# Side chains at the interface of a minibinder and an LprI-like protein

The starting design was a 65-residue minibinder with three helices and a short strand, set against a bacterial lysozyme inhibitor LprI-like N-terminal domain-containing protein. All structures here were predicted, and every verdict on binding was computed from them rather than measured.

Target sequence: MNKPLATALLATSSLLLADGALAADACGTPRNAFDSVYCRSGEFSQADRELNQQFGTLRKHLNDGQKTLLKKSQIAWIKERDAACSESKDNGYFVNLDCATEKTRQRLDFLRERERECLSTGCVDAKL

Starting design: MTDQEVFEELLRKFLKAWEEQGSGELVYILYELMEEYRRKRAEMKDPKIKEILDPALHLYDTFKR

Predicted complex (target, then binder):
């Protein structure tokens, strides 16, 4: 009884975990476009908030010259992200939220790596 | 048209664009609506409007940096 029940529970749990994994992609099954954009906007807002926090944390390891380098590269990166993830239309523009979120998370990882370097072998100006 | 009627018309255009072009990852940012909402946001009491427009205003401000 225990072994057959345990096997059945594992199989059922695997199917539920697959749904859970796809629902960890939480915005993947919205009822309509508004609900999808609402959820994906939340993901972008979280990524943007984390990036801003990491930018502030990284700055704490930098001298004034390095802060200037980082500010310039961040501004350039923002322009690149915006150009890649948005398209002008009439009296506005469209934004691709998945594009914006992915690029923002990639930049977050980049800044985290720069902080790890500052804390270990030292900050490298050319990499900021 | 009153300020409220202008705001409601802009909101309707905004929601229609999302609905018509709504893959769930594309959002339309309407310049006039964003500036009108920025002015009204501090006094906006309707939670349904804020739930829709606060994310859009955040995107608008983020993509203007």
């Amino acid at each position: 009884m225990n072994k057959p029940l345990a096997t059945a529970l594992l199989a059922t749990s695997s199917l539920l975990l697959a749904d859970g994994a796809l629902a960890a992609d939480a915005c993947g099954t919205p009822r309509n476009a508004f609900d999808s954009v609402y959820c994906r906007s939340g993901e972008f807002s979280q990524a943007d908030r984390e990036l801003n926090q990491q930018f502030g944390t990284l700055r704490k390891h930098l001298n004034d010259g390095q802060k200037t380098l980082l500010k310039k590269s961040q501004i350039a990166w923002i322009k690149e992200r915006d150009a890649a993830c948005s398209e002008s239309k009439d009296n506005g523009y469209f934004v691709n939220l998945d594009c914006a979120t992915e690029k923002t998370r990639q930049r977050l990882d980049f800044l985290r790596e720069r902080e790890r370097e500052c804390l270990s072998t030292g900050c490298v100006d050319a990499k900021l | 048209m009153t300020d409220q009627e202008v705001f409601e018309e802009l909101l309707r255009k905004f929601l229609k664009a999302w609905e018509e072009q709504g893959s769930g990852e594309l959002v339309y940012i309407l310049y006039e609506l964003m500036e009108e909402y920025r002015r009204k946001r501090a006094e906006m009491k309707d939670p349904k409007i804020k739930e829709i427009l606060d994310p859009a205003l955040h995107l608008y401000d983020t993509f203007k940096r």

The binder's first helix laid Leu15, Trp18 and Glu19 against target Phe34. Its strand paired with a target strand, Val27 and Ile29 making backbone hydrogen bonds to target Val95 and Tyr93, respectively. Its third helix gathered His58, Leu59, Thr62 and Phe63 around target Phe44.

## Round 1: Tyr60Arg

The substitution was Tyr60Arg, and the predicted hold on the target became far looser. In the third helix, Tyr60 had rested against target Tyr93; with arginine, the binder could not be placed reliably. A flexible, charged chain was probably a poor replacement for ring against ring.

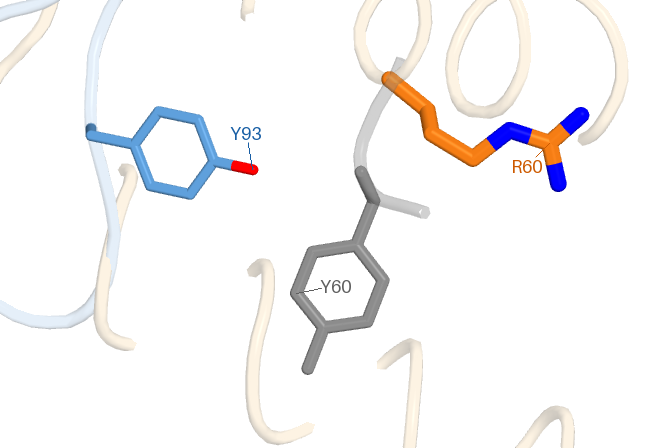
Tyr60Arg overlaid on the earlier pose near target Tyr93, with the old side chain gray, the new one orange and target residues blue. Each close-up shows one of several predicted models, with close polar atoms joined by dashes; the text follows the consensus of the predictions, so the two can differ.

## Round 2: Tyr60Trp

By the model's reckoning, Tyr60Trp made a weaker binder than the working design, still the starting sequence. No dependable pose emerged. Aromatic character alone was apparently insufficient beside target Tyr93, where tyrosine's size or hydroxyl may have mattered.

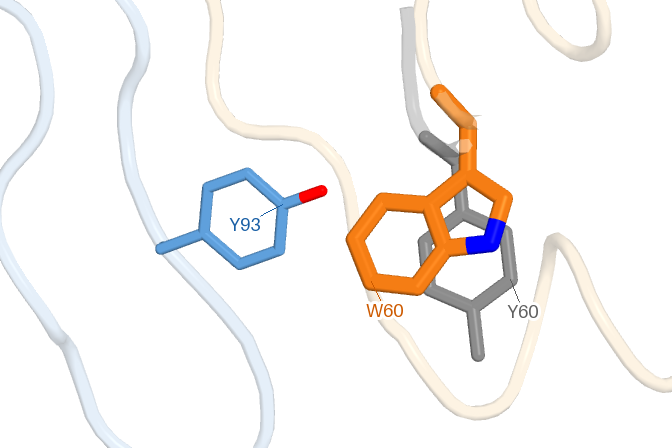
Tyr60Trp overlaid on the earlier pose beside target Tyr93.

## Round 3: Ile29Leu

Against the working design, Ile29Leu was predicted to leave a poorer binder. On the strand, Ile29 had met target Tyr93 through both packing and a backbone bond, whereas the variant had no convincing placement. Leucine has the same volume but branches differently, suggesting sensitivity to shape.

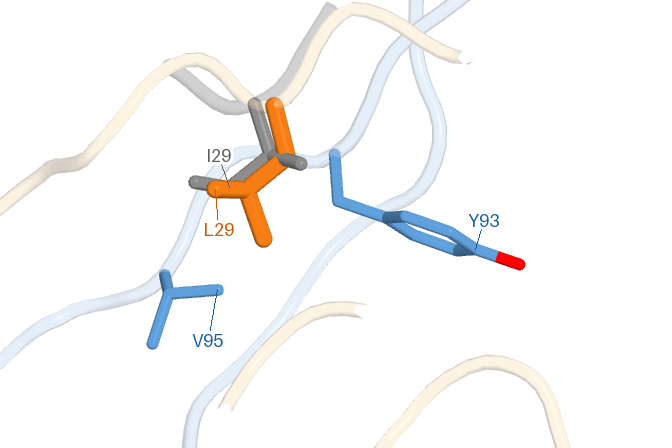
Ile29Leu with target Tyr93 and Val95.

## Round 4: Ile29Trp

The Ile29Trp variant brought a predicted loss of affinity. Its pose was too uncertain to show whether the pairing with target Tyr93 survived, though the bulky indole may have crowded the strands. The starting sequence remained the working design.

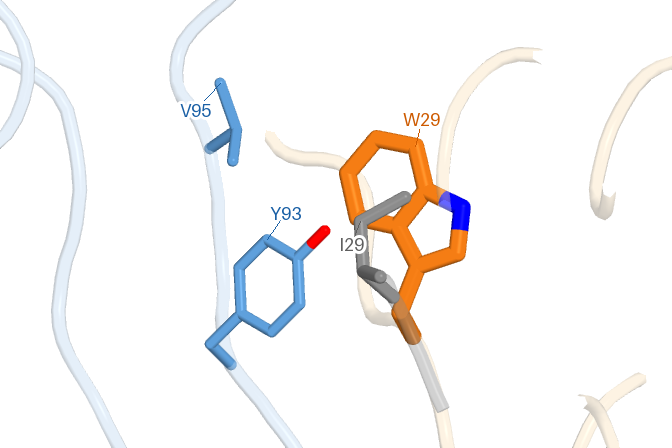
Ile29Trp beside target Tyr93 and Val95.

## Round 5: Tyr28Pro/Ala56Phe

In silico, Tyr28Pro/Ala56Phe raised affinity, and both substitutions were carried forward. Strand residue Tyr28 had touched target Lys89, Gly92, Tyr93 and Phe94; proline kept only Phe94. In the third helix, Ala56 had lacked a steady partner, while phenylalanine reached the hydrophobic patch of target Phe34, Val37 and Tyr38.

The pose shifted, bringing binder Leu11 onto target Phe34 and costing binder Glu25 and Tyr31 their backbone bonds to the target. Covering the patch plausibly outweighed those losses, but the two substitutions' contributions could not be separated.

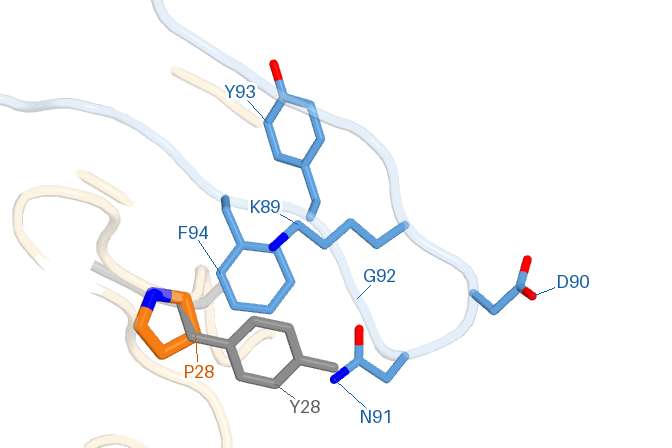
Tyr28Pro with the target segment from Lys89 to Phe94.

## Round 6: Glu51Asp

With Glu51Asp, the modelled hold was neither tighter nor looser, and Glu51 stayed. Either acid at this third-helix position only grazed target Tyr38, so shortening the side chain presumably had little to disturb.

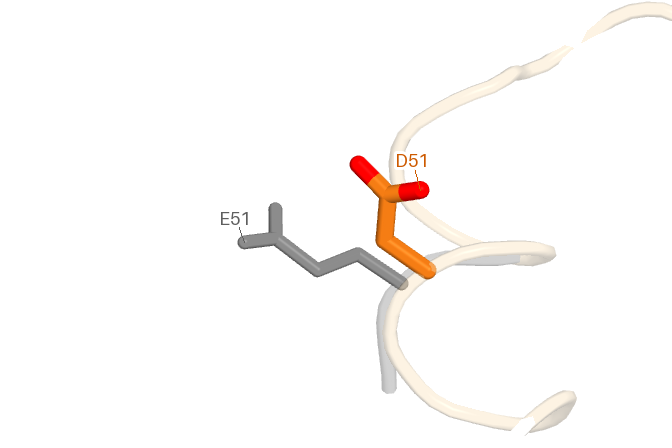
Glu51Asp, with no target residue near enough to draw.

## Round 7: Leu15Phe/Leu59Glu

The model judged Leu15Phe/Leu59Glu a far weaker binder than the working design. Binder Leu15 had leaned on target Phe34, and Leu59 on target Leu97; the variant found no trustworthy pose. Burying a carboxylate against leucine would be costly, although the larger ring in the first helix could also have been responsible.

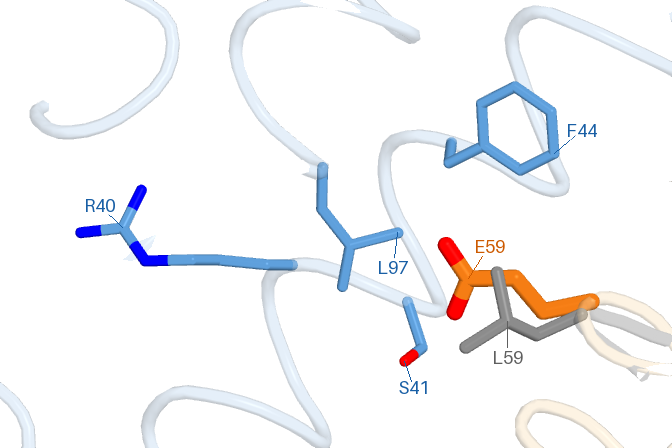
Leu59Glu overlaid on the earlier pose among target Arg40, Ser41, Phe44 and Leu97.

## Round 8: Leu15Met

Compared with the working design, Leu15Met was predicted to leave binding about unchanged. Methionine touched target Phe34 as leucine had, consistent with one medium-sized hydrophobic chain standing in for another. Leu15 was retained.

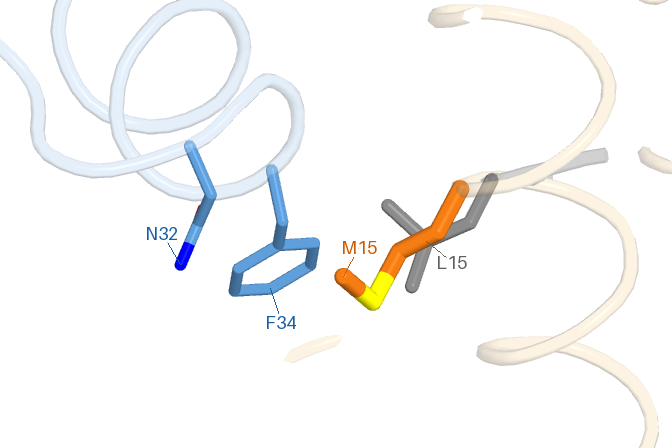
Leu15Met with target Asn32 and Phe34.

## Round 9: Ile29Phe

Ile29Phe gave a predicted gain in affinity and entered the working design. Isoleucine had by now been touching target Tyr93 and Val95; phenylalanine kept the backbone bond to Tyr93 but nestled only against Val95.

Elsewhere, binder Gln21 gained a hydrogen bond to target Asn91 and binder Leu30 settled against that same residue, while binder His58 lost its bond to target Asp48. The flat ring may have seated the strand more favorably.

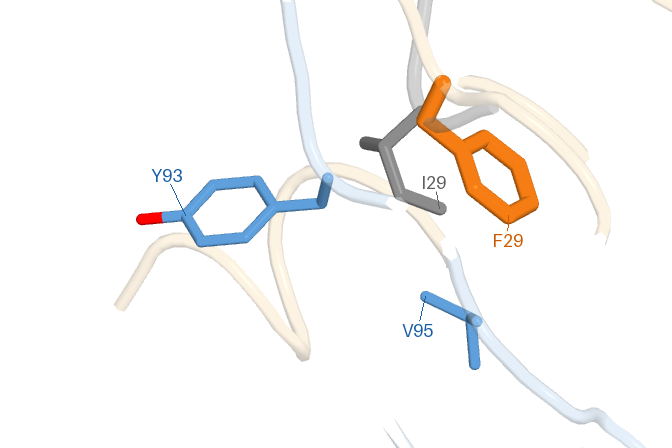
Ile29Phe alongside target Tyr93 and Val95.

## Round 10: Phe29Tyr

In the calculations, Phe29Tyr lowered affinity sharply. Tyrosine preserved the backbone bond and the contact with target Val95, and even added packing against target Tyr93. However, binder Leu15 and Trp18 left target Phe34, and binder Gln21 lost its bond to target Asn91. Accommodating the hydroxyl in a nonpolar site may have dislodged the first helix.

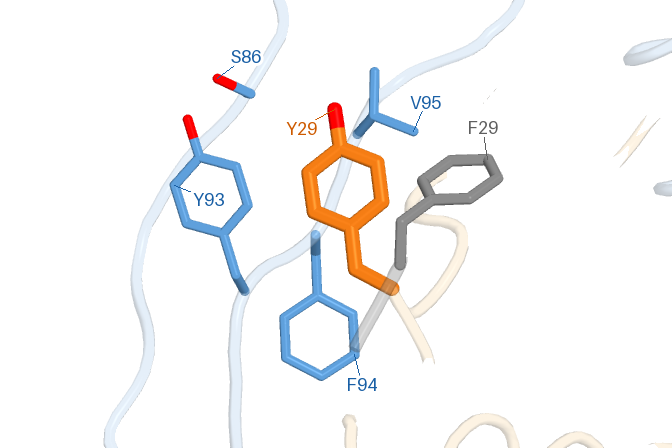
Phe29Tyr with target Ser86, Tyr93, Phe94 and Val95, the old binder overlaid on the new pose.

## Round 11: Tyr31Pro

The substitution Tyr31Pro left the predicted grip about the same and was not adopted. In the second helix, Tyr31 had hydrogen-bonded to target Ser88 and the Asn91 backbone, and lain along target Asp90 through Tyr93. Proline, which lacks a backbone NH, touched only target Gly92. New contacts, including binder Phe7 with target Phe34 and binder Phe14 with target Val37, perhaps compensated.

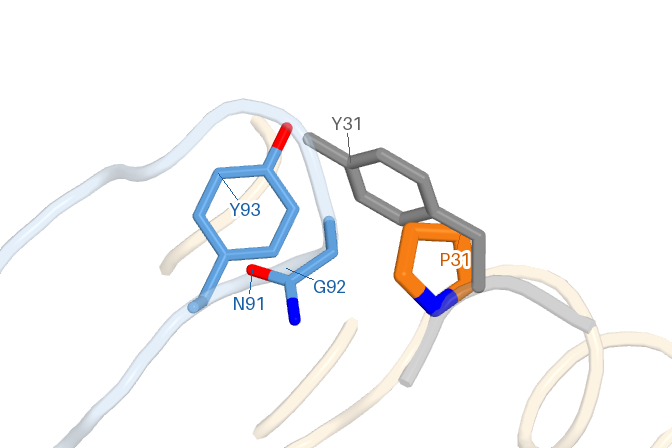
Tyr31Pro with target Asn91, Gly92 and Tyr93, the old binder overlaid on the new pose.

## Round 12: Gln21His

As modelled, Gln21His was a weaker binder than the working design. This first-helix position still touched target Phe94 but lost its hydrogen bond to target Asn91, which the stiffer imidazole may have been unable to reach. The salt bridge from binder Arg65 to target Asp82 also disappeared.

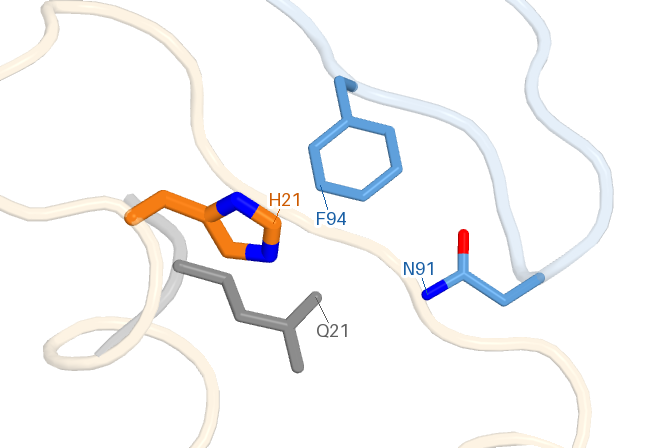
Gln21His with target Asn91 and Phe94.

## Round 13: Phe29Arg

Set against the working design, Phe29Arg was predicted to make a far poorer binder. The ring had covered target Val95, and without it no reliable arrangement emerged. Arginine would probably have had to shed water from its charge to occupy that hydrophobic spot.

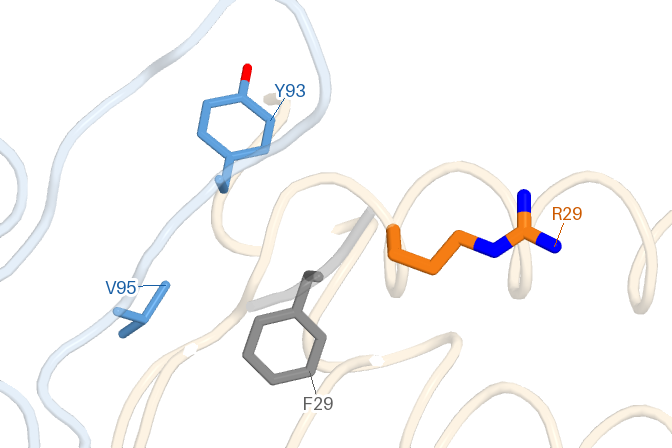
Phe29Arg overlaid on the earlier pose near target Tyr93 and Val95.

## Round 14: Phe29His

For Phe29His, the prediction was a large loss of affinity. The pose was again uncertain. Histidine offered target Val95 a flat ring, but a smaller and more polar one, suggesting that phenylalanine's hydrophobicity mattered along with its shape.

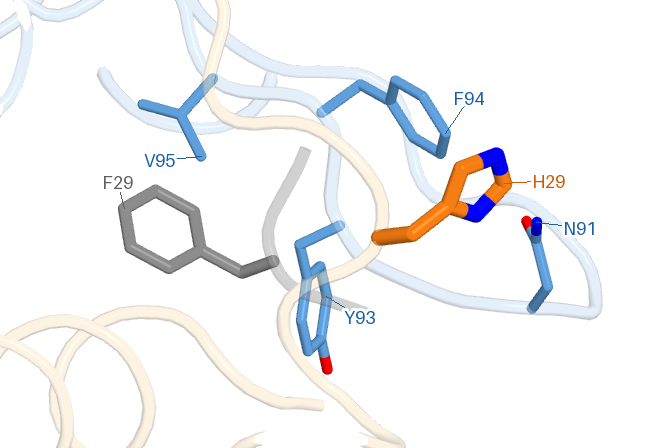
Phe29His overlaid on the earlier pose with target Asn91, Tyr93, Phe94 and Val95.

## Round 15: Leu11Ala

In silico, Leu11Ala lowered affinity. Leucine had reached from the first helix to target Phe34, whereas alanine made no lasting contact, probably leaving part of that ring uncovered. Binder Leu30 also parted from target Phe94.

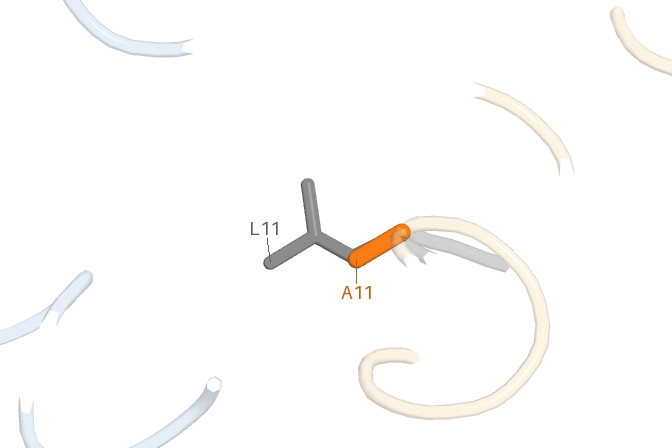
Leu11Ala, the old binder overlaid on the new pose, with no target residue close enough to draw.

## Round 16: Leu30Asp

With Leu30Asp, the computed hold became far looser. On the strand, leucine had lain against target Asn91 and Phe94; aspartate exchanged that packing for a hydrogen bond to Asn91. Neighboring binder Tyr31 lost contacts with target Ser88 and Asp90. The new bond apparently could not repay the cost of putting a charge beside an aromatic surface.

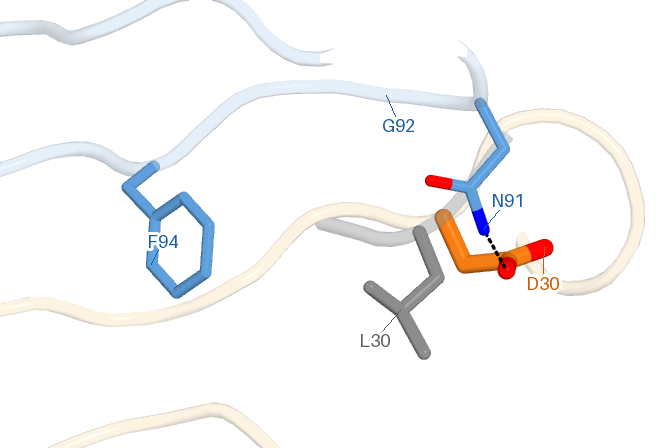
Leu30Asp with target Asn91, Gly92 and Phe94.

## Round 17: Glu25Gln/Phe56Ala

By the model's estimate, Glu25Gln/Phe56Ala bound more weakly than the working design. Binder loop position 25 merely brushed target Val95, Asn96 and Leu97 either way, while Ala56 gave up target Phe34, Val37 and Tyr38. The first helix lost contacts too. Removal of the ring seemed the likelier cause, though it was not tested alone.

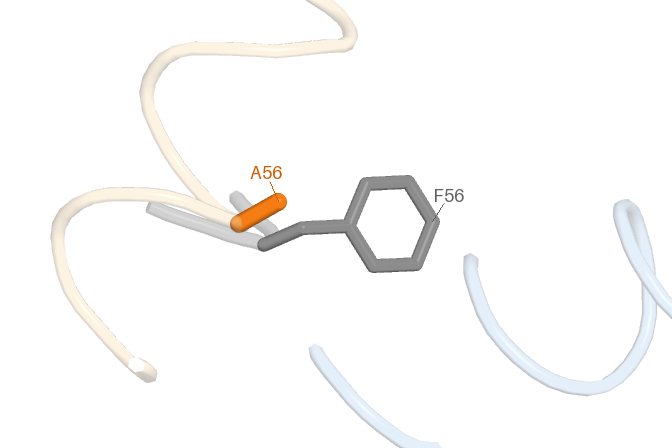
Phe56Ala, the old binder overlaid on the new pose, with no target residue within drawing distance.

## Round 18: Leu59Val

Relative to the working design, Leu59Val was predicted to make a better binder, and it was kept. Both side chains met target Ser41, Phe44 and Leu97, so the local contacts did not explain the gain. The smaller valine may have let its neighbors approach: binder Pro55 reached target Ser41 and binder Phe29 reached target Leu97, although other contacts were lost.

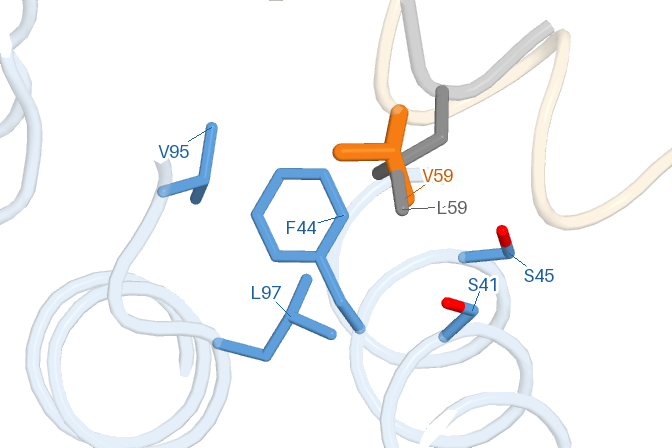
Leu59Val among target Ser41, Phe44, Ser45, Val95 and Leu97.

## Round 19: Leu11Glu

The Leu11Glu variant showed a predicted affinity gain and became the working design. Glutamate kept leucine's contact with target Phe34 and added a hydrogen bond to target Asn32, while binder Phe14 and Ile52 also closed on that ring. Its methylenes probably supplied the packing and its tip the bond, apparently outweighing the nearby like charge of target Asp35.

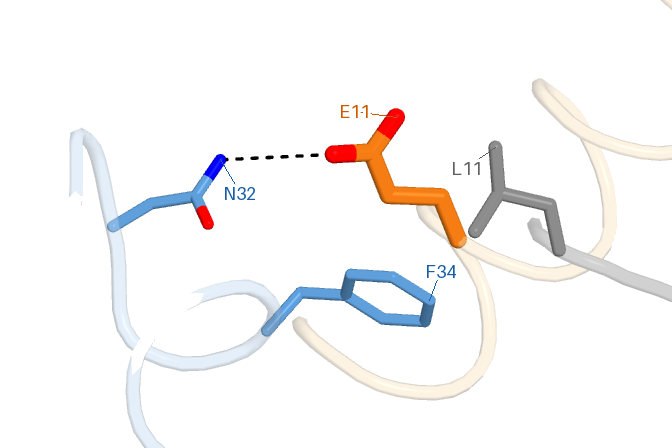
Leu11Glu with target Asn32 and Phe34.

## The final design and what the target favors

The best design carried Leu11Glu/Tyr28Pro/Ile29Phe/Ala56Phe/Leu59Val. It was predicted to bind far better than the start, with a confidently modelled interface.

Final design: MTDQEVFEELERKFLKAWEEQGSGELVPFLYELMEEYRRKRAEMKDPKIKEILDPFLHVYDTFKR

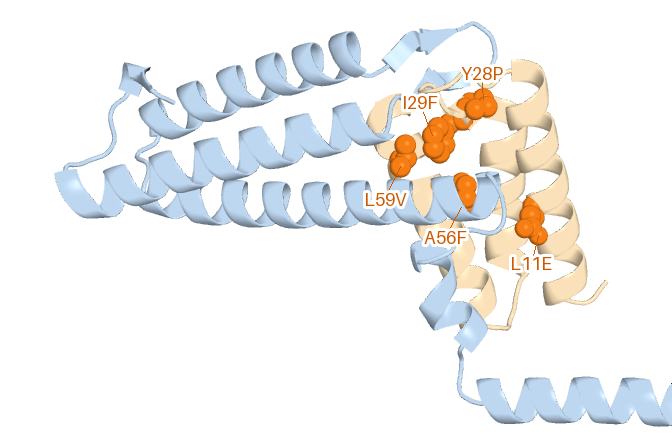
The final complex, with the target pale blue, the binder pale orange and side chains that differ from the start as orange spheres.

Along target Tyr93 to Val95, the predictions favored backbone pairing through binder positions 27 and 29, supported by well-fitted nonpolar side chains. Phenylalanine did best at 29, where tyrosine, histidine and arginine were heavily penalized; leucine and tryptophan had fallen short of isoleucine in the starting design. Beside target Asn91 and Phe94, leucine was preferred to aspartate at binder position 30, and hydrogen-bonding glutamine to histidine at 21.

Around target Phe34, the predictions favored side chains long enough to reach the ring: leucine or methionine at binder position 15, and at 11 glutamate, which both packed and hydrogen-bonded, ahead of leucine, with alanine disfavored. Phenylalanine at binder position 56 appeared to suit this patch, though the evidence came only from paired substitutions.

On the rest of the third helix, the predictions favored compact valine at 59 against target Leu97, and tyrosine over arginine or tryptophan at 60. Binder His58, Thr62 and Phe63 covered target Phe44 but were never varied, while positions 31 and 51 each tolerated the one substitution tried. The changes to avoid, by these predictions, were those that uncovered the target's hydrophobic patches or put polar groups there at the expense of packing.